Designing an antibody Fv against a CENP-V/GFA domain-containing protein

The target was a CENP-V/GFA domain-containing protein from Basidiomycota: MPHTGSCLCGSVQIKIASSHKSQIACHCNDCQITSGSAHSTNILAKQSDVEFKGDSVKNYDSKAASGNTVTRVFCGNCGSALAHKSKAFGDSMAVQTGTLPDFRKIPFEAELFTKDRWTGLQAINDAAQKETM

The starting Fv, numbered sequentially along each chain, was: VH: QVQLVQSGAEVKKPGSSVKVSCKASGYTFTDYLISWVRQAPGQGLEYLGIINPFFDASNYNEKFKGRVTITADKSTSTAYMELSSLRSEDTAVYYCARNPPDYQPGFFAYDVWGQGTMVTVSS VL: DVVMTQSPLSLPVTLGQPASISCRSSQSLLHGGVNNSLYWFQQRPGQSPRRLIYKISNRDSGVPDRFSGSGSGTDFTLKISRVEAEDVGVYYCMQIFEDPDTFGQGTKLEIK

In silico complex, binder last:
């Protein structure tokens, strides 16, 4: 079943052609900063299955601790985080599930970089706990 | 101790394929990525691609025009590199090497290398 | 692709004397003043490459302090303050700033 969503202002429409039954939380520092929150929430989808439709889609490149480029995709009009990609994801990308309403009811399969989890948060029940990846 | 052990030398004919293995030990296989690099005799180093075994996600150097396929088997902690449509200029030592995930401070790329696998392409 | 250009390609050095290897990238490896994606490797005869220097200037564990790395932007240098017999081999710079990872051509260090 495809998933659909949008950025906050609606100028970017999002379609995920693949079906996803779980999602992943990432607690790394960059995910905290780019989400403006304690962690990101993601699905990993083939880039060919992901469509961002609209004129306000923007990219920002940063360097990970590995030295690799991570490309953050966002709405340039409202700032909504949409996705990030790097060679660590191959021909896939991590799509931010905050923009995809279906994921409000979909469970987490794993939490990554739990070494960076904020002390005020507890582990998500039934999610695999990975100190890094 | 962290180790990457590669399969033995291979002699191949032009037009055939070769699949080199890289077995990891001494660490959790899905915590790191595996890169592949080759070195033709008397030449420098050339990057082929990388795999993230956790996501089963691969990235390739475009210069190989889809001839390279990199895979991983989590159950055996082994990465594979397959190069198809072999040419004489593919004669090289093929190395695997270990790379950390993007956001792991204190760990840096290409920290452990396999011993190398000589692949000779001749008619 | 980012082209990494090393100079010299051949470096005969008298034992005990300093050696210097230049590496230039076809584009800046500097991002926001933070983090540099430049590495140095040593390949002794008949061996696999060994990482010497990560992130421009940081020595790997077990690398003697006679090795140092420096540079920024497009210009990088590996220095050996006093060359020893065990330093014979080929030295490569490498960038991981942009896909694909690319290596310099190599500098063959020999004792003359």

All structures and binding outcomes here were predicted by computation, and none came from an assay.

The first step made three heavy-chain changes, N52I, F55E and D102Y. In CDR-H2, Asn52 had hydrogen-bonded to the backbone of target Ala88, and Phe55 had rested on target Leu44 and Phe89. In CDR-H3, Asp102 had hydrogen-bonded to target Ala65, Ser66, Asn68 and Ser86. In the model, the trio appeared to leave the Fv far worse at binding, so the starting design remained the reference. No reliable pose emerged. Removing polar partners while charging a hydrophobic contact may have been too much, but no single change could be blamed.

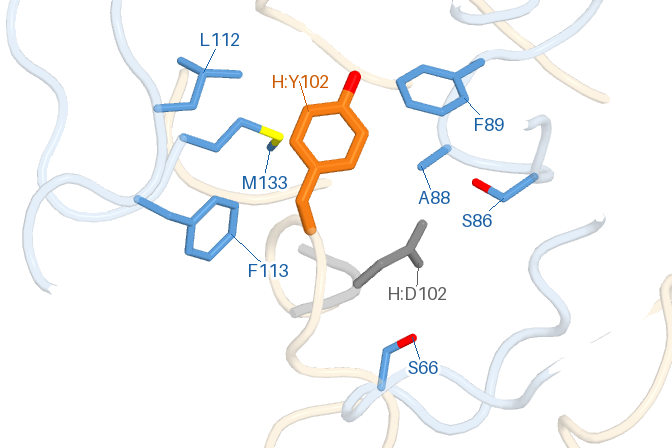
Heavy D102Y is laid onto the earlier pose near target Ser66, Ser86 and Ala88, with the old side chain gray, the new one orange and target residues blue. In every panel, a dashed line is a polar contact in that particular model; a bond that most other predictions lack is treated as absent in the text.

The second step combined light S37E, K55V and I96H, one in each light CDR. Ser37 had hydrogen-bonded to the backbone of target Gly67, Ile96 had lain against that glycine, and Lys55 had grazed target Ala65. The set amounted to a large predicted downgrade and was dropped. The variant could not be placed with confidence, though larger side chains may have crowded the target loop at Gly67.

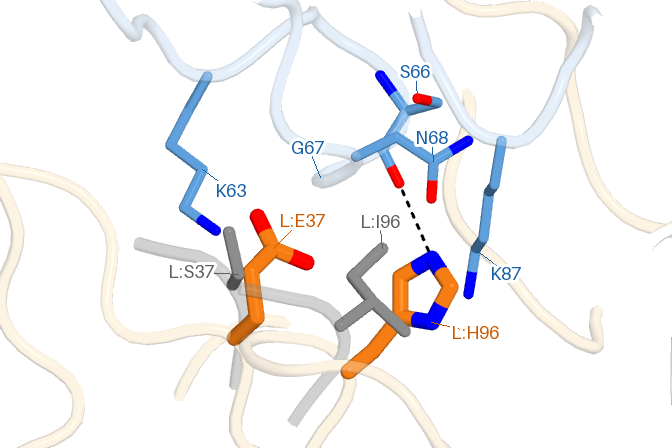
Light I96H and S37E are shown with target Ser66, Gly67 and Asn68.

The third step joined heavy Y103L with light S37R and F97L. Heavy Tyr103 in CDR-H3 had contacted target Cys28, Asp30, Ala64, Arg72 and Phe113. Light Ser37 had bonded to target Gly67, and the backbone of light Phe97 in CDR-L3 to target Lys63 and Thr69. Versus the reference, this variant was predicted to be much the weaker binder, and it was set aside. Without a trustworthy pose, the cause could not be traced.

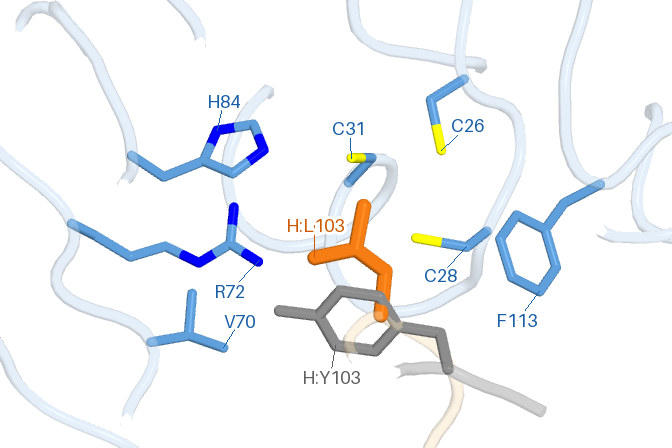
Heavy Y103L is shown with target Cys28, Val70, Arg72 and Phe113.

The fourth step tried heavy Y103N alone. The tyrosine had hydrogen-bonded to target Arg72 and pressed against Cys28, Asp30, Ala64 and Phe113. Y103N made predicted binding stronger, and the variant became the reference. Asparagine kept only target Cys28 and Phe113, and heavy Gln104 lost its hydrogen bond to target Thr132. Lost contacts did not explain a gain, but perhaps a compact polar side chain fitted this site more easily than an aromatic ring.

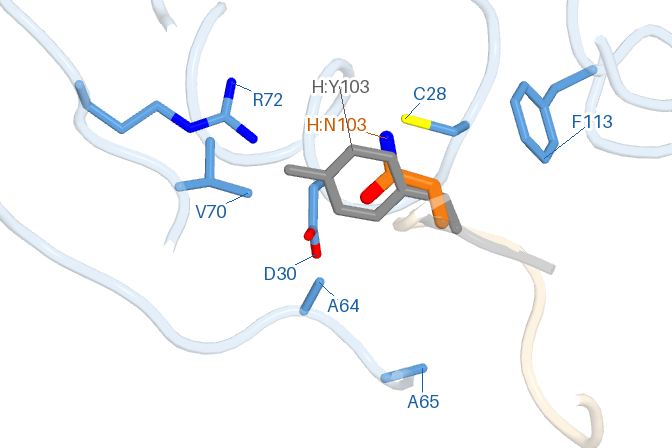
Heavy Y103N is shown with target Cys28, Asp30, Arg72 and Phe113.

The fifth step combined heavy F55G and A57L with light D99W. Heavy Phe55 and Ala57 had both met target Phe89, with Phe55 also reaching Leu44, while light Asp99 in CDR-L3 had formed a salt bridge with target Lys87. Against the reference, these changes were predicted to leave a far poorer binder, and the variant was discarded. Its pose was uncertain. Losing an aromatic contact or a charge pair could each have been costly, but the effects were not separated.

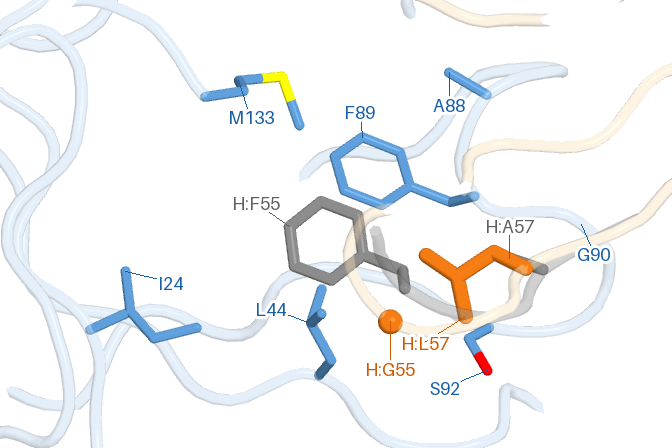
Heavy A57L and F55G are shown with target Leu44, Phe89 and Ser92.

The sixth step made heavy P101W in CDR-H3, where proline had leaned on target Met133. Our calculations indicated that it disfavored complex formation, so the reference stood. Tryptophan kept Met133 and reached target Leu112, and some contacts formed elsewhere. However, heavy Asn52 lost target Met133, heavy Asn59 lost target Lys87, and heavy Asp102 lost a hydrogen bond to target Ser66. The bulky ring seemed to win its contacts by unsettling others.

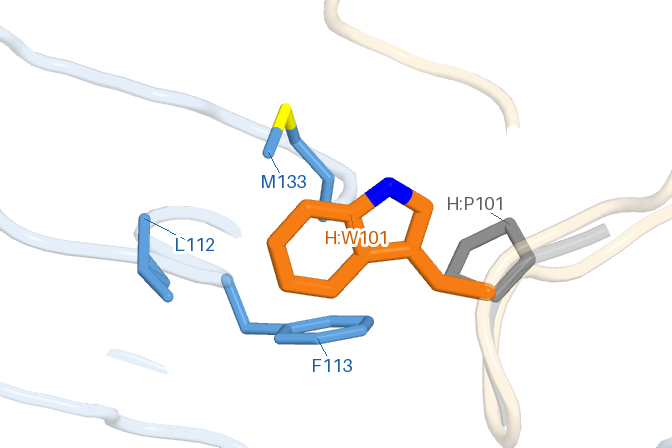
Heavy P101W is shown with target Leu112, Phe113 and Met133.

The seventh step brought together heavy F55L, S58N and P105R. Phe55 had covered target Leu44 and Phe89, whereas Ser58 had only brushed target Gly90 and Asp91, and Pro105 target Ala65. In the model, the combination appeared to leave the Fv worse at binding, and it was not kept. Leu55 and Asn58 retained the same partners, Arg105 just reached target Asn29, and heavy Asp102 lost target Val70. A smaller hydrophobic surface or a looser CDR-H3 might have been responsible, but the contacts did not settle it.

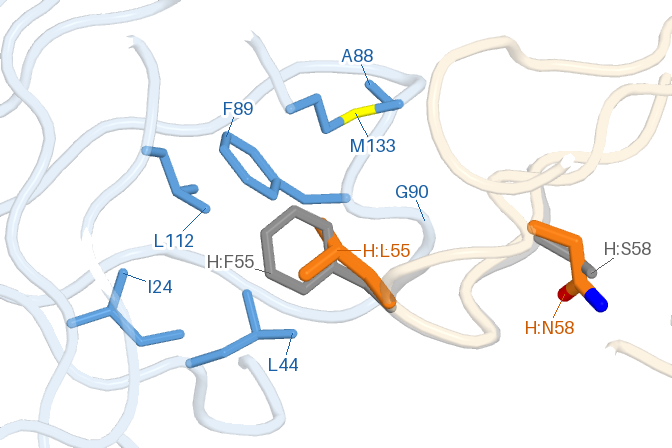
Heavy F55L and S58N are shown with target Leu44, Phe89 and Gly90.

The eighth step returned to the proline beside target Met133 with heavy P101M. This counted as a predicted downgrade, and proline stayed. Methionine still touched Met133, but heavy Asn52 again lost that contact, and light Ser37 lost its hydrogen bond to target Gly67. Hydrophobic character alone was apparently not enough at this position.

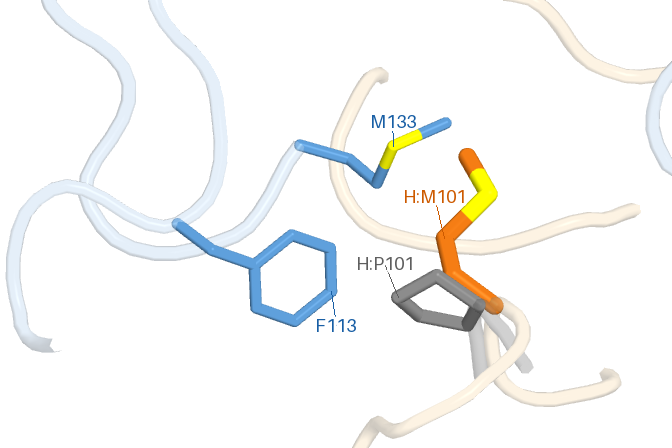
Heavy P101M is shown with target Phe113 and Met133.

The ninth step, heavy P101S, put a small polar residue at the same contact with target Met133. Versus the reference, the serine variant was expected to be the weaker binder, and it too was dropped. Serine merely skimmed target Ser66 and Met133, heavy Asn52 lost Met133, and light Tyr39 lost its bond to the backbone of target Ser66. Since bulky, flexible and small replacements all fared worse, proline probably helped by holding the loop in shape.

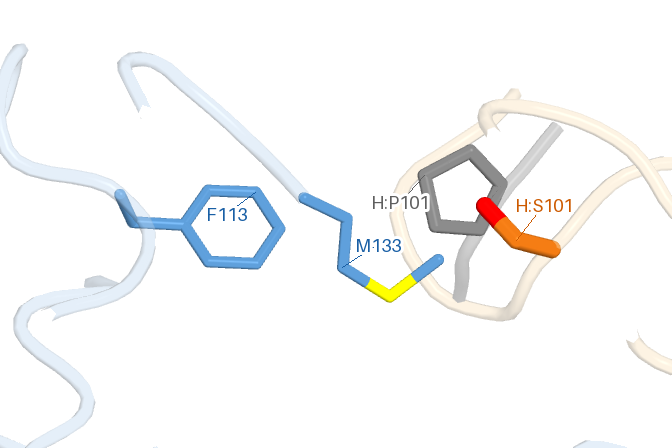
Heavy P101S is shown with target Phe113 and Met133.

The tenth step made heavy N103F, where asparagine had touched target Cys28 and Phe113. The change made computed binding weaker, so asparagine remained. Phenylalanine kept both partners and added target Val70, while heavy Asp102 lost Val70 and heavy Asn59 lost target Lys87. With tyrosine and phenylalanine both behind asparagine, an aromatic ring seemed a poor fit here, with or without a hydroxyl.

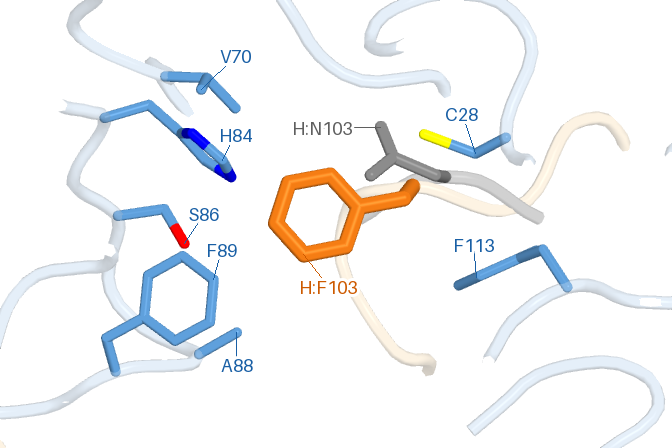
Heavy N103F is shown with target Cys28, Val70 and Phe113.

The eleventh step tested heavy A57L by itself, at the CDR-H2 alanine that had touched target Phe89. Against the reference, it was predicted to give a better binder, and it was carried forward. Leucine kept Phe89 and reached target Ser92, while the light chain gained contacts with target Gly67 and Asn68. Fuller packing presumably outweighed the loss of hydrogen bonds to target Ala88 and Ser66 and of the light Asp99 salt bridge. A57L alone was therefore unlikely to explain the fifth step.

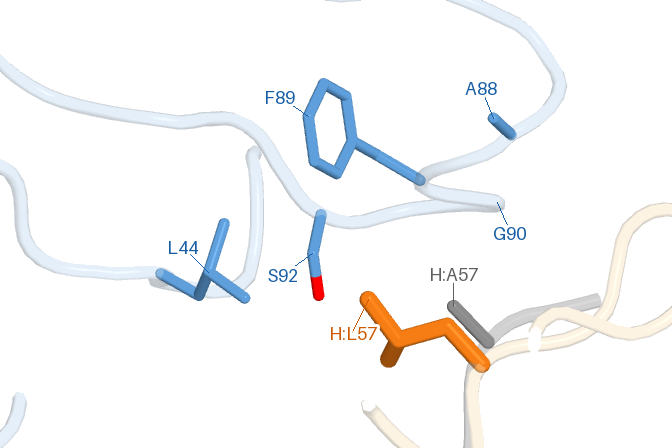
Heavy A57L is shown with target Phe89, Gly90 and Ser92.

The twelfth step made heavy N99D, at a CDR-H3 position with no persistent target contact. Our calculations indicated that it disfavored complex formation, and it was left behind. Aspartate found no steady partner either, but contacts shifted elsewhere: heavy Leu33 and Phe55 gained target Met133 as heavy Phe54 lost it, and heavy Asp102 lost target Val70 and Ser86. The added charge may have disturbed the loop indirectly.

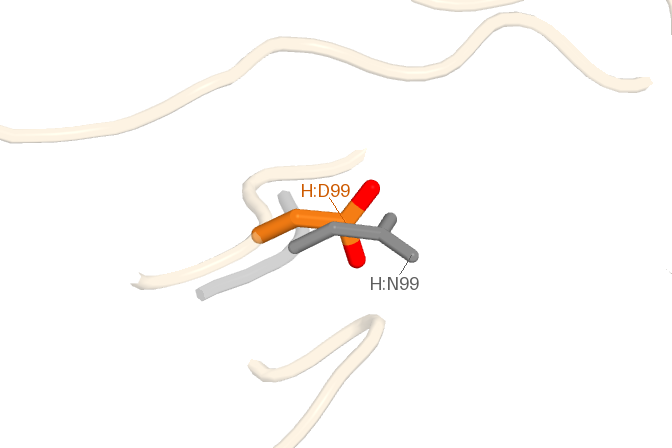
Heavy N99D is shown with no target residue near enough to draw.

The thirteenth step, light D99E, lengthened the acidic side chain lying against target Lys87. In the model, it appeared to leave the Fv worse at binding, so aspartate was retained. Glutamate still met Lys87, and the heavy chain even gained hydrogen bonds to target Ala65, Ser66 and Ala88. These contacts did not account for the result.

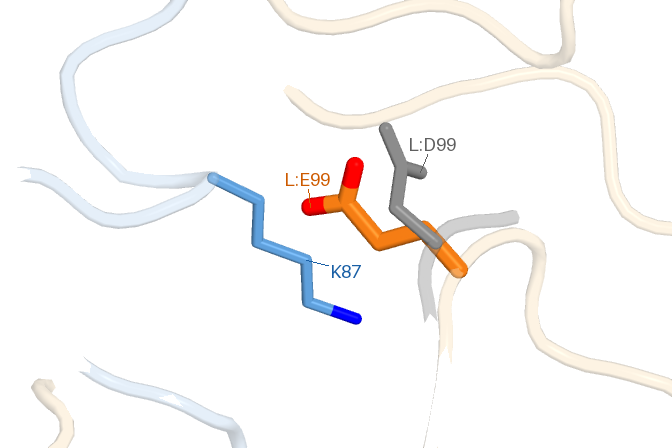
Light D99E is shown with target Lys87.

The fourteenth step combined heavy F54Y and A109P with light G32E. Heavy Phe54 in CDR-H2 had contacted target Leu112, Lys130 and Met133, heavy Ala109 in CDR-H3 had grazed target Ser66, and light Gly32 in CDR-L1 had lacked a steady partner. Together they were a predicted upgrade and formed the new reference. Tyr54 kept only Lys130, Pro109 settled against Ser66, and Glu32 lay against target Tyr60 and hydrogen-bonded to it. Heavy Phe55 also traded target Phe89 for Leu112. The new polar contact or a stiffer CDR-H3 could have helped, but no change was tested alone.

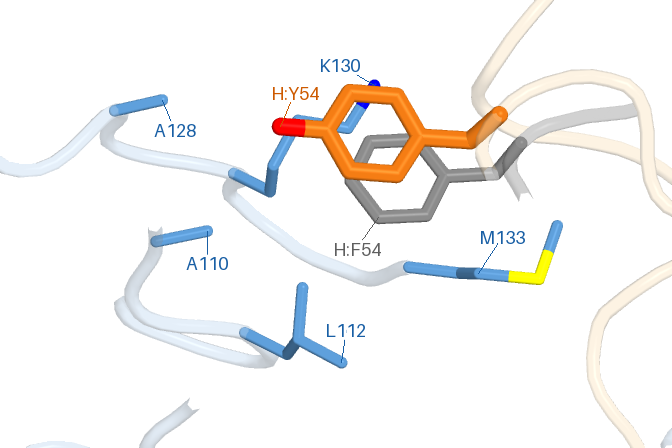
Heavy F54Y is shown with target Leu112, Lys130 and Met133.

The fifteenth step made light I96V in CDR-L3, where isoleucine had spanned target Ser66, Gly67 and Asn68. Versus the reference, the variant was predicted to be about as good a binder, and the reference was unchanged. Valine held Gly67 and Asn68 but no longer reached Ser66, suggesting that the extra carbon contributed little.

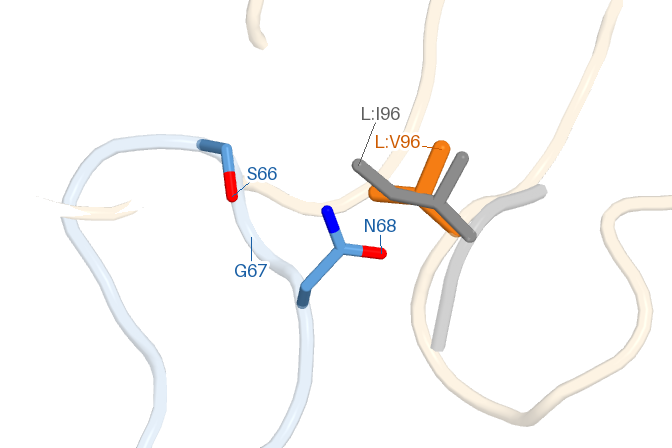
Light I96V is shown with target Ser66, Gly67 and Asn68.

The sixteenth step made heavy D102P. Aspartate had paired its backbone with that of target Ala65 and Ser66, made further hydrogen bonds to Ser66 and Asn68, and touched Ala64. D102P made little difference to predicted binding and was not adopted. Proline preserved the backbone pairing and rested on target Asn68 and Ala88, while other contacts came and went. The backbone may thus have mattered more here than the carboxylate.

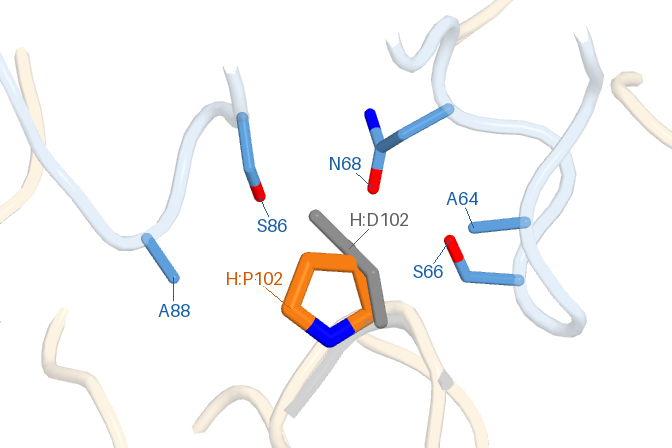
Heavy D102P is shown with target Ala64, Ser66, Asn68 and Ala88.

The best design overall came from the fourteenth step and was predicted to bind far better than the start. It carried heavy F54Y, A57L, Y103N and A109P with light G32E: VH: QVQLVQSGAEVKKPGSSVKVSCKASGYTFTDYLISWVRQAPGQGLEYLGIINPYFDLSNYNEKFKGRVTITADKSTSTAYMELSSLRSEDTAVYYCARNPPDNQPGFFPYDVWGQGTMVTVSS VL: DVVMTQSPLSLPVTLGQPASISCRSSQSLLHEGVNNSLYWFQQRPGQSPRRLIYKISNRDSGVPDRFSGSGSGTDFTLKISRVEAEDVGVYYCMQIFEDPDTFGQGTKLEIK

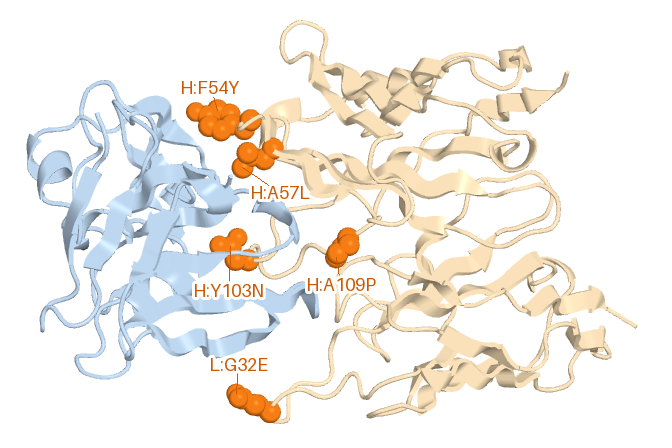
The final complex is shown with the target pale blue, the binder pale orange and side chains that differ from the start as orange spheres.

Taken together, the predictions favored a close fit around the target loop from Lys63 to Thr69, held largely through backbone hydrogen bonds. Heavy position 102, as aspartate or proline, shared that task with light Asn36, Ser37, Tyr39 and Phe97, supported by isoleucine or valine at light 96. Acidic residues faced the target's lysines, with heavy Asp31 at Lys130 and light Asp99 and Asp101 at Lys87. Hydrophobic side chains suited CDR-H2, where heavy Phe55 met target Ile24, Leu44 and Leu112, and heavy Leu57 met target Phe89. In CDR-H3, the predictions preferred proline at heavy 101 and asparagine at heavy 103. Heavy Tyr54, heavy Pro109 and light Glu32 were supported only as a group.

The predictions argued against replacing heavy Pro101, placing an aromatic ring at heavy 103, adding a negative charge at heavy 99 or lengthening light Asp99. Less certainly, because those changes came in combinations, they also discouraged giving up heavy Phe55 or placing large side chains beside target Gly67.